Student: What should I make of the leucine that sits on a helix in the middle of this site?

Tutor: Several side chains of the starting nanobody converge on it. The target is a FeoA-like domain protein from Chloroflexota, a family linked to ferrous iron transport. Every complex here is modelled, so the structures and binding outcomes are predictions rather than measurements.

Student: I have both chains, numbered sequentially rather than by an antibody scheme.

Target: MKQESTSPSNTLPLSLTPQGETVLIEQIRGGKKMRQRLMDLGLNQGARIRIIKNEMPGPLIIAVKKDGRLALGRGMSQKIMVTLVREDNPSGEK

Starting nanobody: QVQLVESGGGLVQAGGSLRLSCAASGRTSSIKTMGWFRQAQGKEREFVATIFLENGSTYYTNSVKGRFTISRDDATNTVYLQMNSLKPEDTAIYYCAAVLLIVDSSTGRRSLFMYWGQGTQVTVSS

Computed backbone of the complex, before any changes:
């Protein structure tokens, strides 16, 4: 039985994430081959990514790790479920 | 909170057209992204189309590209899905979705929420 939510969700597909936000991968909804491909790119559960460019035409551009940028196909990005990076103090004052 | 109300669904012959509307109300200034999903009987909910409100960029799933067009009316916080050349496989409940970015003014904490409408039935007969 599939979940149908009438209340807000704190997870969303990566492809819908606003440009400039930093998110964590919560779940990858795809087959074994897709999950393995993403893991080989460093995109596993708990990975921190930043949305660099999320506009058409073109793929989703993300930053992984320090300066690693990747272009993801939109079909793949629909299967990656993310949540916003949460901190008690998001400013971090330094 | 955001409320999303879909309308425009119905029964249509294959090859026909429908225009779905999704009116957003409430905390609409926090909406960053709106889109459409659909769920056919016995299947998982799937992505159809999205529009990013800051830059107007749109994206479509492959099966609807060239047939469906998502658009917005900035004045009324309404998003539309124009569905042309409809096929029986387009039959589904269509859900409007919105992604909100909420920033707590006292703590600066940022949160993303995805809100859903109740859905509108689209049935395409052969």
């Amino acid at each position: 039985m599939k979940q149908e939510s009438t209340s807000p969700s704190n997870t969303l597909p990566l492809s819908l994430t606003p440009q400039g936000e930093t998110v964590l991968i919560e779940q990858i909804r795809g087959g074994k081959k897709m999950r393995q491909r993403l893991m080989d790119l460093g995109l596993n559960q708990g990975a921190r990514i930043r949305i660099i460019k999320n506009e058409m035409p073109g793929p989703l551009i993300i930053a992984v790790k320090k300066d690693g940028r990747l272009a993801l196909g939109r079909g793949m990005s629909q299967k990656i479920m993310v949540t916003l990076v949460r901190e008690d103090n998001p400013s971090g004052e330094k | 909170q955001v409320q999303l109300v879909e309308s425009g669904g119905g029964l249509v012959q294959a090859g026909g057209s429908l225009r779905l509307s999704c009116a957003a109300s409430g905390r609409t200034s926090s909406i960053k992204t709106m889109g459409w999903f659909r769920q056919a009987q016995g299947k998982e909910r799937e992505f159809v189309a999205t529009i990013f409100l800051e830059n107007g960029s749109t994206y479509y799933t492959n099966s609807v590209k060239g047939r469906f067009t998502i658009s917005r009316d900035d004045a009324t916080n309404t998003v539309y899905l124009q569905m042309n050349s409809l096929k029986p496989e387009d039959t589904a409940i269509y859900y409007c979705a919105a992604v909100l970015l909420i920033v707590d003014s006292s703590t600066g904490r940022r949160s993303l929420f995805m809100y859903w409408g109740q859905g509108t039935q689209v049935t395409v007969s052969s």

So that leucine is target L16. The first variant makes Y59F in CDR2, with L101I and L112S in CDR3. Y59 hydrogen-bonds to the backbone of target R74 and G75, L101 touches target E21, and L112 rests on target P18 and L84. What happens?

Tutor: Predicted affinity is about the same, so the start remains the incumbent, our best so far. The pose shifts and F59 lacks those hydrogen bonds, while I101 reaches target P18 and S112 bonds to target N10's backbone. Gains may offset losses.

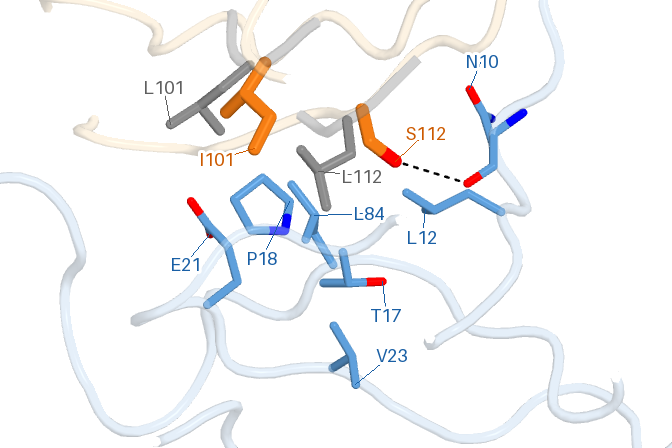
L112S and L101I near target N10, P18, E21 and L84, with old side chains gray, new ones orange and target residues blue. These views use one predicted model apiece and draw its polar contacts as dashes; a bond that most other predictions lack is treated as absent in the text.

Student: What about R110W, S111F and F113H in CDR3? R110 forms a salt bridge with target E21, S111 grazes target L84, and F113 lies against target P8.

Tutor: The predicted effect is negative, and no reliable complex emerges. Tryptophan cannot replace the charge pairing, which may contribute.

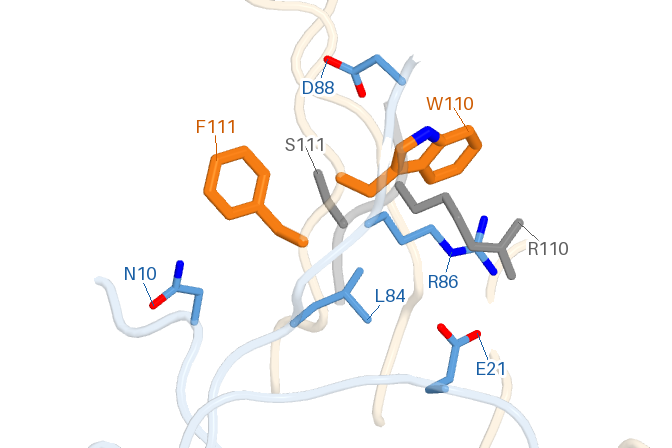
R110W and S111F near target E21, L84 and R86.

Student: And F52W, S57N and G108L? In CDR2, F52 touches target L16 and N54, while S57 meets target E55 and bonds to M56's backbone. G108 has no steady partner.

Tutor: Predicted binding hardly moves, so the incumbent stays. W52 keeps the same partners, N57 keeps the backbone bond, and L108 finds nothing to hold, although binder T33 loses its bond to target L16.

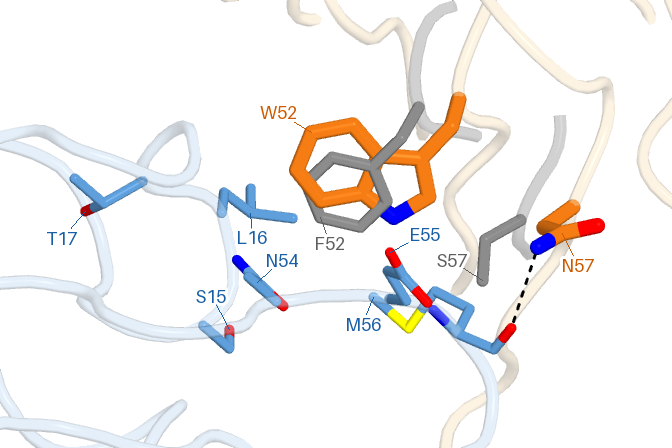
F52W and S57N near target L16, N54, E55 and M56.

Student: Suppose F52W comes with R109L and M114R. R109 sits near target R86. M114 touches target L12, P13 and L16, and pairs backbones with S9.

Tutor: That variant is far less likely to bind, by the model, and has no dependable pose. Since W52 is tolerated in the previous variant, I suspect the charge that R114 brings into a hydrophobic patch.

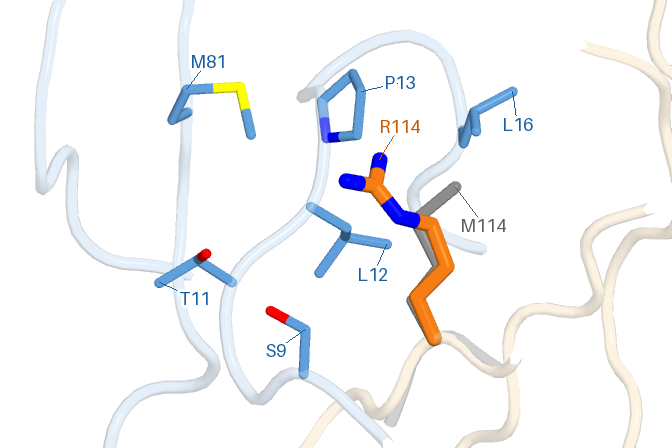
M114R overlaid on the incumbent's pose, near target L12, P13 and L16.

Student: How about T33V and Y59I? T33, in CDR1, touches target L16 and bonds to its backbone. Y59 lies against target M56, R74 and Q78.

Tutor: The predicted effect is neutral, and neither is kept. V33 cannot make the hydroxyl's bond and only brushes the target, while I59 still touches target M56 and R74. The contacts don't explain why these losses cost so little.

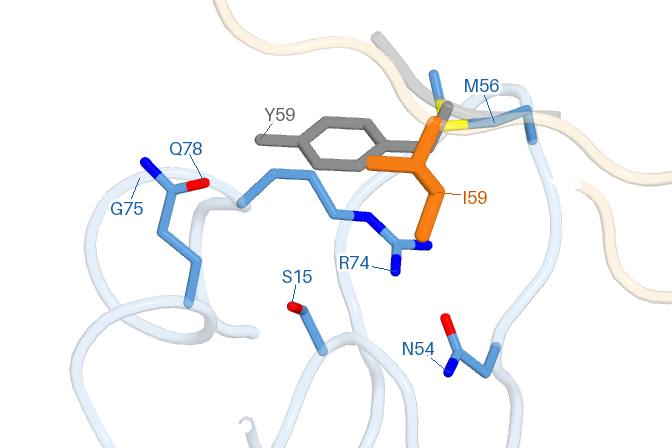
Y59I near target M56, R74 and Q78.

Student: Take I102V, R109Q and F113L. I102 has no steady contact, R109 faces target R86, and F113 touches target P8.

Tutor: Predicted affinity is higher, and all three enter the incumbent. Q109 rests against target R86, L113 touches target P8 and N10, and V102 stays free. Relief of repulsion between the two arginines is a plausible reason, though no change is isolated.

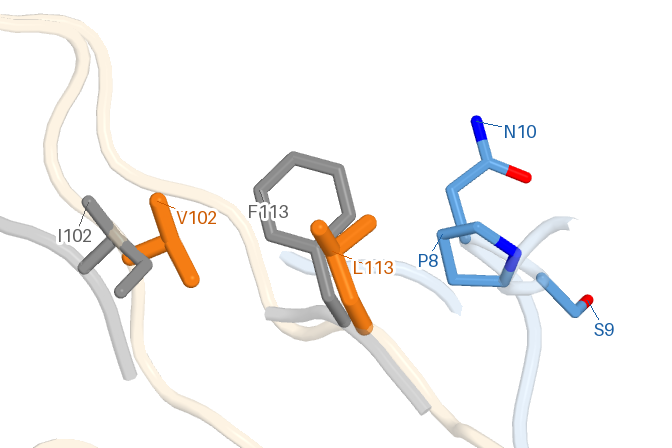
F113L and I102V, with target P8, S9 and N10.

Student: What do S57K and Y115W do? S57 contacts target E55 and M56, and Y115, ending CDR3, touches target P8.

Tutor: Together they are expected to hurt. W115 still meets target P8, and K57 touches target E55 but loses the bond to M56's backbone. A short polar side chain may fit better there.

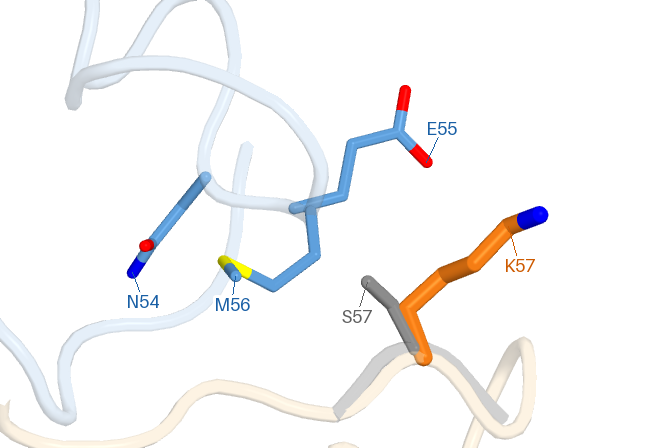
S57K near target N54, E55 and M56.

Student: Then F52N, V99F and L101W? F52 covers target L16, P18 and N54. V99, in CDR3, meets target L12 and L16, and L101 now just skims target E21 and L84.

Tutor: They are predicted to weaken binding greatly, leaving the pose uncertain. Losing one ring over target L16 while adding two large ones nearby probably spoils the fit.

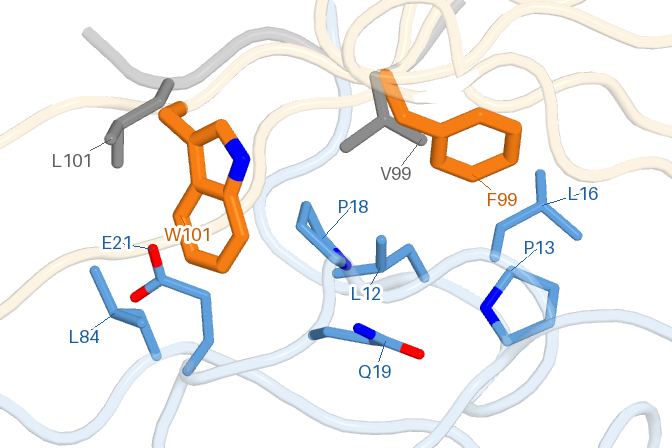
V99F and L101W overlaid on the incumbent's pose, near target L12, L16, P18 and E21.

Student: And T50L, V99I and Y115S? T50, in CDR2, lightly touches target L16, V99 meets target L12 and L16, and Y115 covers target P8.

Tutor: Predicted affinity is much lower, again without a trustworthy complex. The larger side chains may crowd target L16, and serine offers the proline little surface.

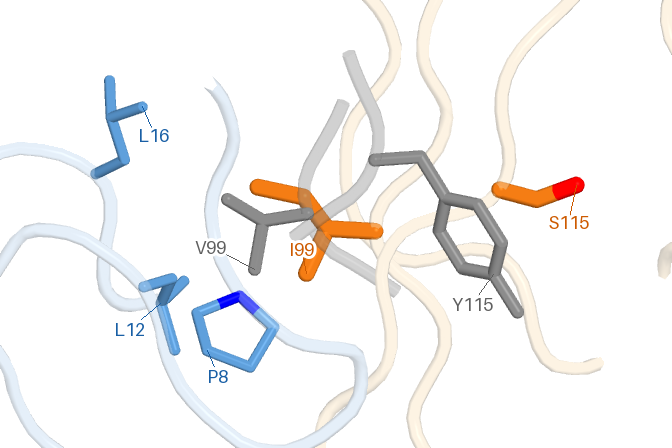
V99I and Y115S near target P8, L12 and L16.

Student: Now Y59I appears with M114L. Y59 currently touches target M56 and R74, and M114 lies over target L12, P13 and L16.

Tutor: The predicted effect is strongly positive, and both are carried forward. I59 contacts target S15, N54, E55, M56 and R74. L114 keeps target L12, L16 and the backbone pairing with S9, while binder T50 gains a bond to target S15's backbone. The branched side chains may seat the binder more snugly, but Y59I with T33V is neutral, so isoleucine cannot simply take the credit.

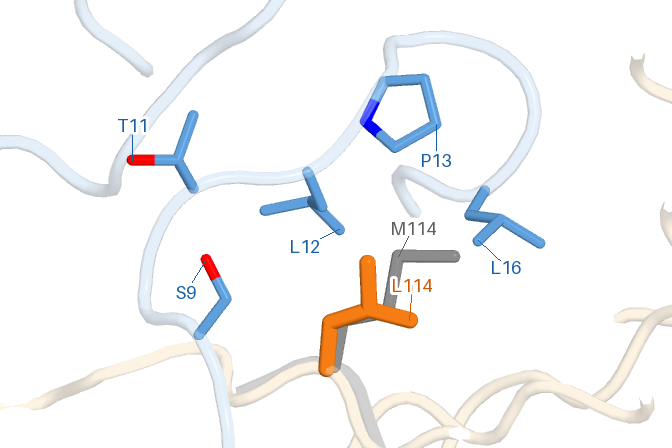
M114L near target S9, L12, P13 and L16.

Student: What of K32R, S57N and L101G? K32, in CDR1, grazes target P18, S57 now bonds to target E55, and L101 grazes target L84.

Tutor: This set is predicted to strengthen binding and becomes the incumbent. R32 lies against target P18 and forms a salt bridge with E21. N57 both touches and bonds to target E55, and G101 makes no steady contact. The added charge pair may help, perhaps in room left by glycine.

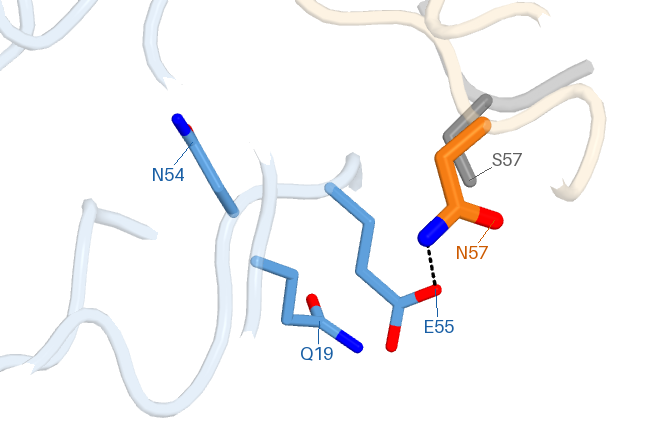
S57N near target Q19, N54 and E55.

Student: Consider I59Y, Q109R and L113Y. I59 spans target S15, N54 to M56 and R74. Q109 meets target R86, and L113 touches target P8 and N10.

Tutor: They are expected to hurt considerably. Y113 keeps its partners, but Y59 loses target N54 and E55, and binder N57 and T58 lose hydrogen bonds to that loop. R109 again faces target R86, so poorer fit and repulsion may both contribute.

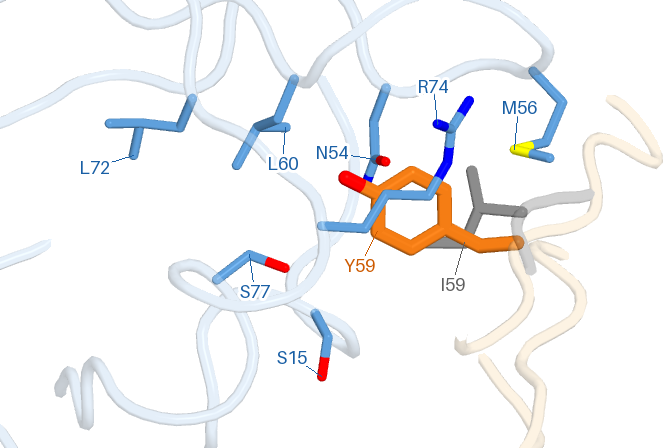
I59Y near target S15, N54, M56 and R74.

Student: What if Q109R is paired with G35V? Q109 touches target R86, and G35, in CDR1, is only just within reach of target L16.

Tutor: By the model, this variant is much less likely to bind. V35 contacts target L16, but binder T33 loses its packing there, and framework F47 loses contacts too. Valine may act as a wedge, while R109 restores the like-charge pair.

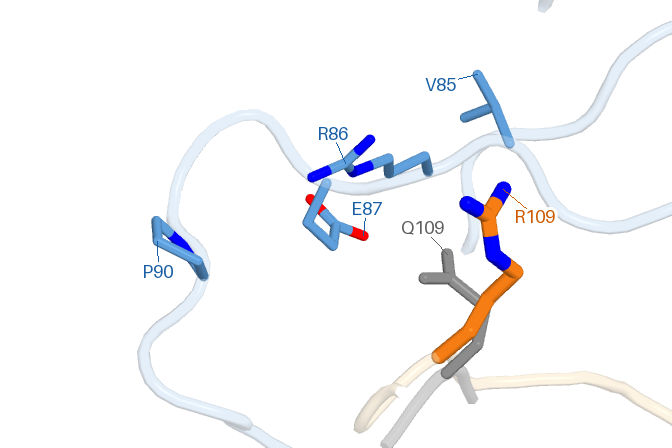
Q109R near target V85, R86 and E87.

Student: And T50V with N57K? T50 touches target L16 and bonds to S15's backbone, while N57 bonds to target E55.

Tutor: Predicted affinity is lower, even though K57 forms a salt bridge with target E55. V50 has no hydroxyl for target S15, and binder T58 loses its backbone pairing with target M56. The new charge pair apparently cannot repay those losses.

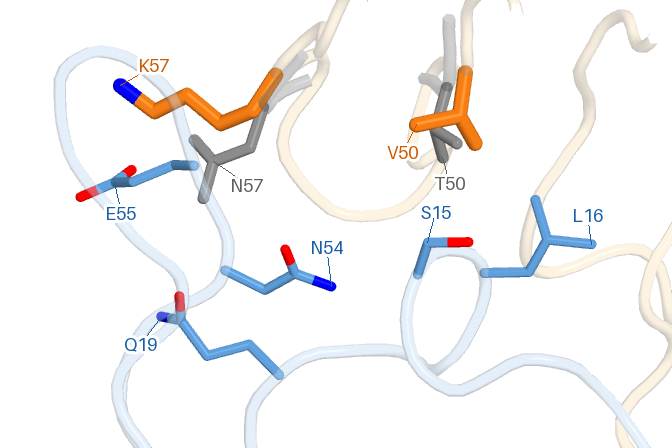
N57K and T50V near target S15, L16 and E55.

Student: How do G35R, L112Y and Y115H fare? G35 skims target L16, L112 touches target L12 and L84, and Y115 meets target P8.

Tutor: The predicted effect is sharply negative, and the model settles on no convincing pose. A long, charged side chain in glycine's place beside target L16 is one likely problem.

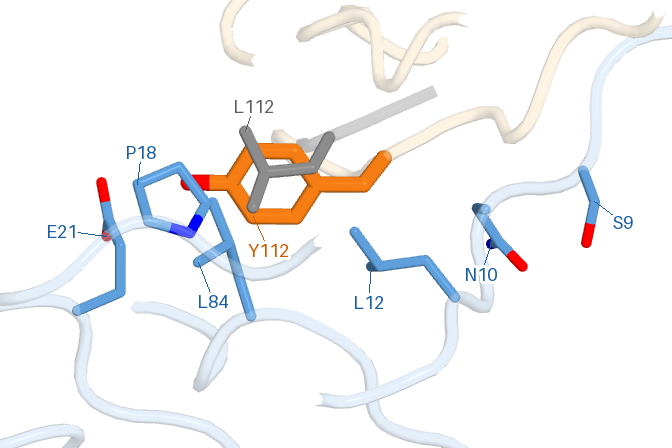
L112Y overlaid on the incumbent's pose, near target L12, P18 and L84.

Student: What about F52W, L114S and Y115H? F52 covers target L16 to P18 and N54, L114 touches target L12 and L16, and Y115 touches target P8.

Tutor: They are predicted to weaken binding markedly. W52 and S114 add bonds to the backbone of target N54 and T11, respectively, and H115 still meets target P8. But S114 no longer reaches target L16, suggesting that hydrophobic cover matters more.

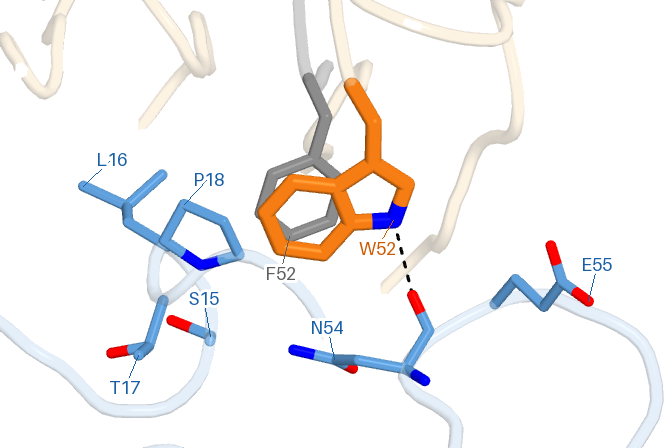
F52W near target L16, T17, P18 and N54.

Student: And I59H, Q109T and R110V? I59 lies between target S15, N54 to M56 and R74. Q109 touches target R86, and R110 pairs with target E21.

Tutor: Predicted affinity is far lower. H59 bonds to target N54 and R74, but binder T50 loses its hold on target S15 and L16. T109 hardly reaches target R86, and V110 gives up the salt bridge. These losses probably outweigh the new bonds.

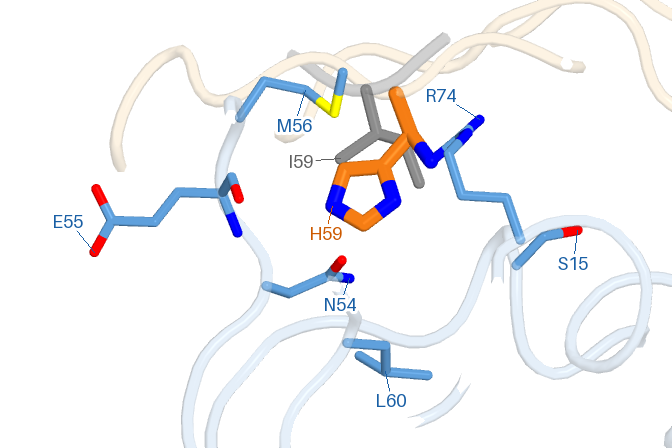
I59H near target S15, N54, M56 and R74.

Student: Which design is best overall?

Tutor: The incumbent carrying K32R, S57N, Y59I, L101G, I102V, R109Q, F113L and M114L. Its predicted affinity is far higher than the start's, and its modelled interface is confident.

Final nanobody: QVQLVESGGGLVQAGGSLRLSCAASGRTSSIRTMGWFRQAQGKEREFVATIFLENGNTIYTNSVKGRFTISRDDATNTVYLQMNSLKPEDTAIYYCAAVLGVVDSSTGQRSLLLYWGQGTQVTVSS

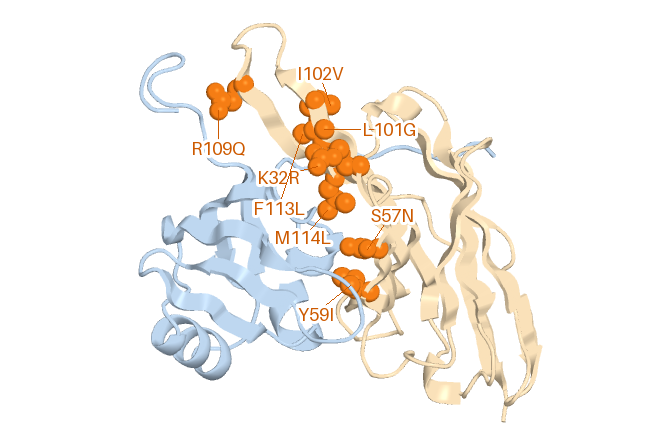
The whole final complex, with the target pale blue, the binder pale orange and side chains that differ from the start as orange spheres.

Student: So what does this target want from a binder?

Tutor: The predictions favor close hydrophobic cover of target L16 and L12, supplied by binder F37, F52, V99 and L114, with threonines at 33 and 50 bonding to the helix backbone. Around that core, they favor arginines at 32 and 110 for target E21, a short polar residue at 57 for target E55, isoleucine at 59 by target M56 and R74, neutral glutamine at 109 beside target R86, and tyrosine at 115 on target P8.

They disfavor variants with added bulk at 35 or 99, a polar or charged residue at 114, lysine at 57 or arginine at 109. Because the changes come in groups, each preference is an inference, but new polar contacts repeatedly fail to make up for a disturbed fit around target L16.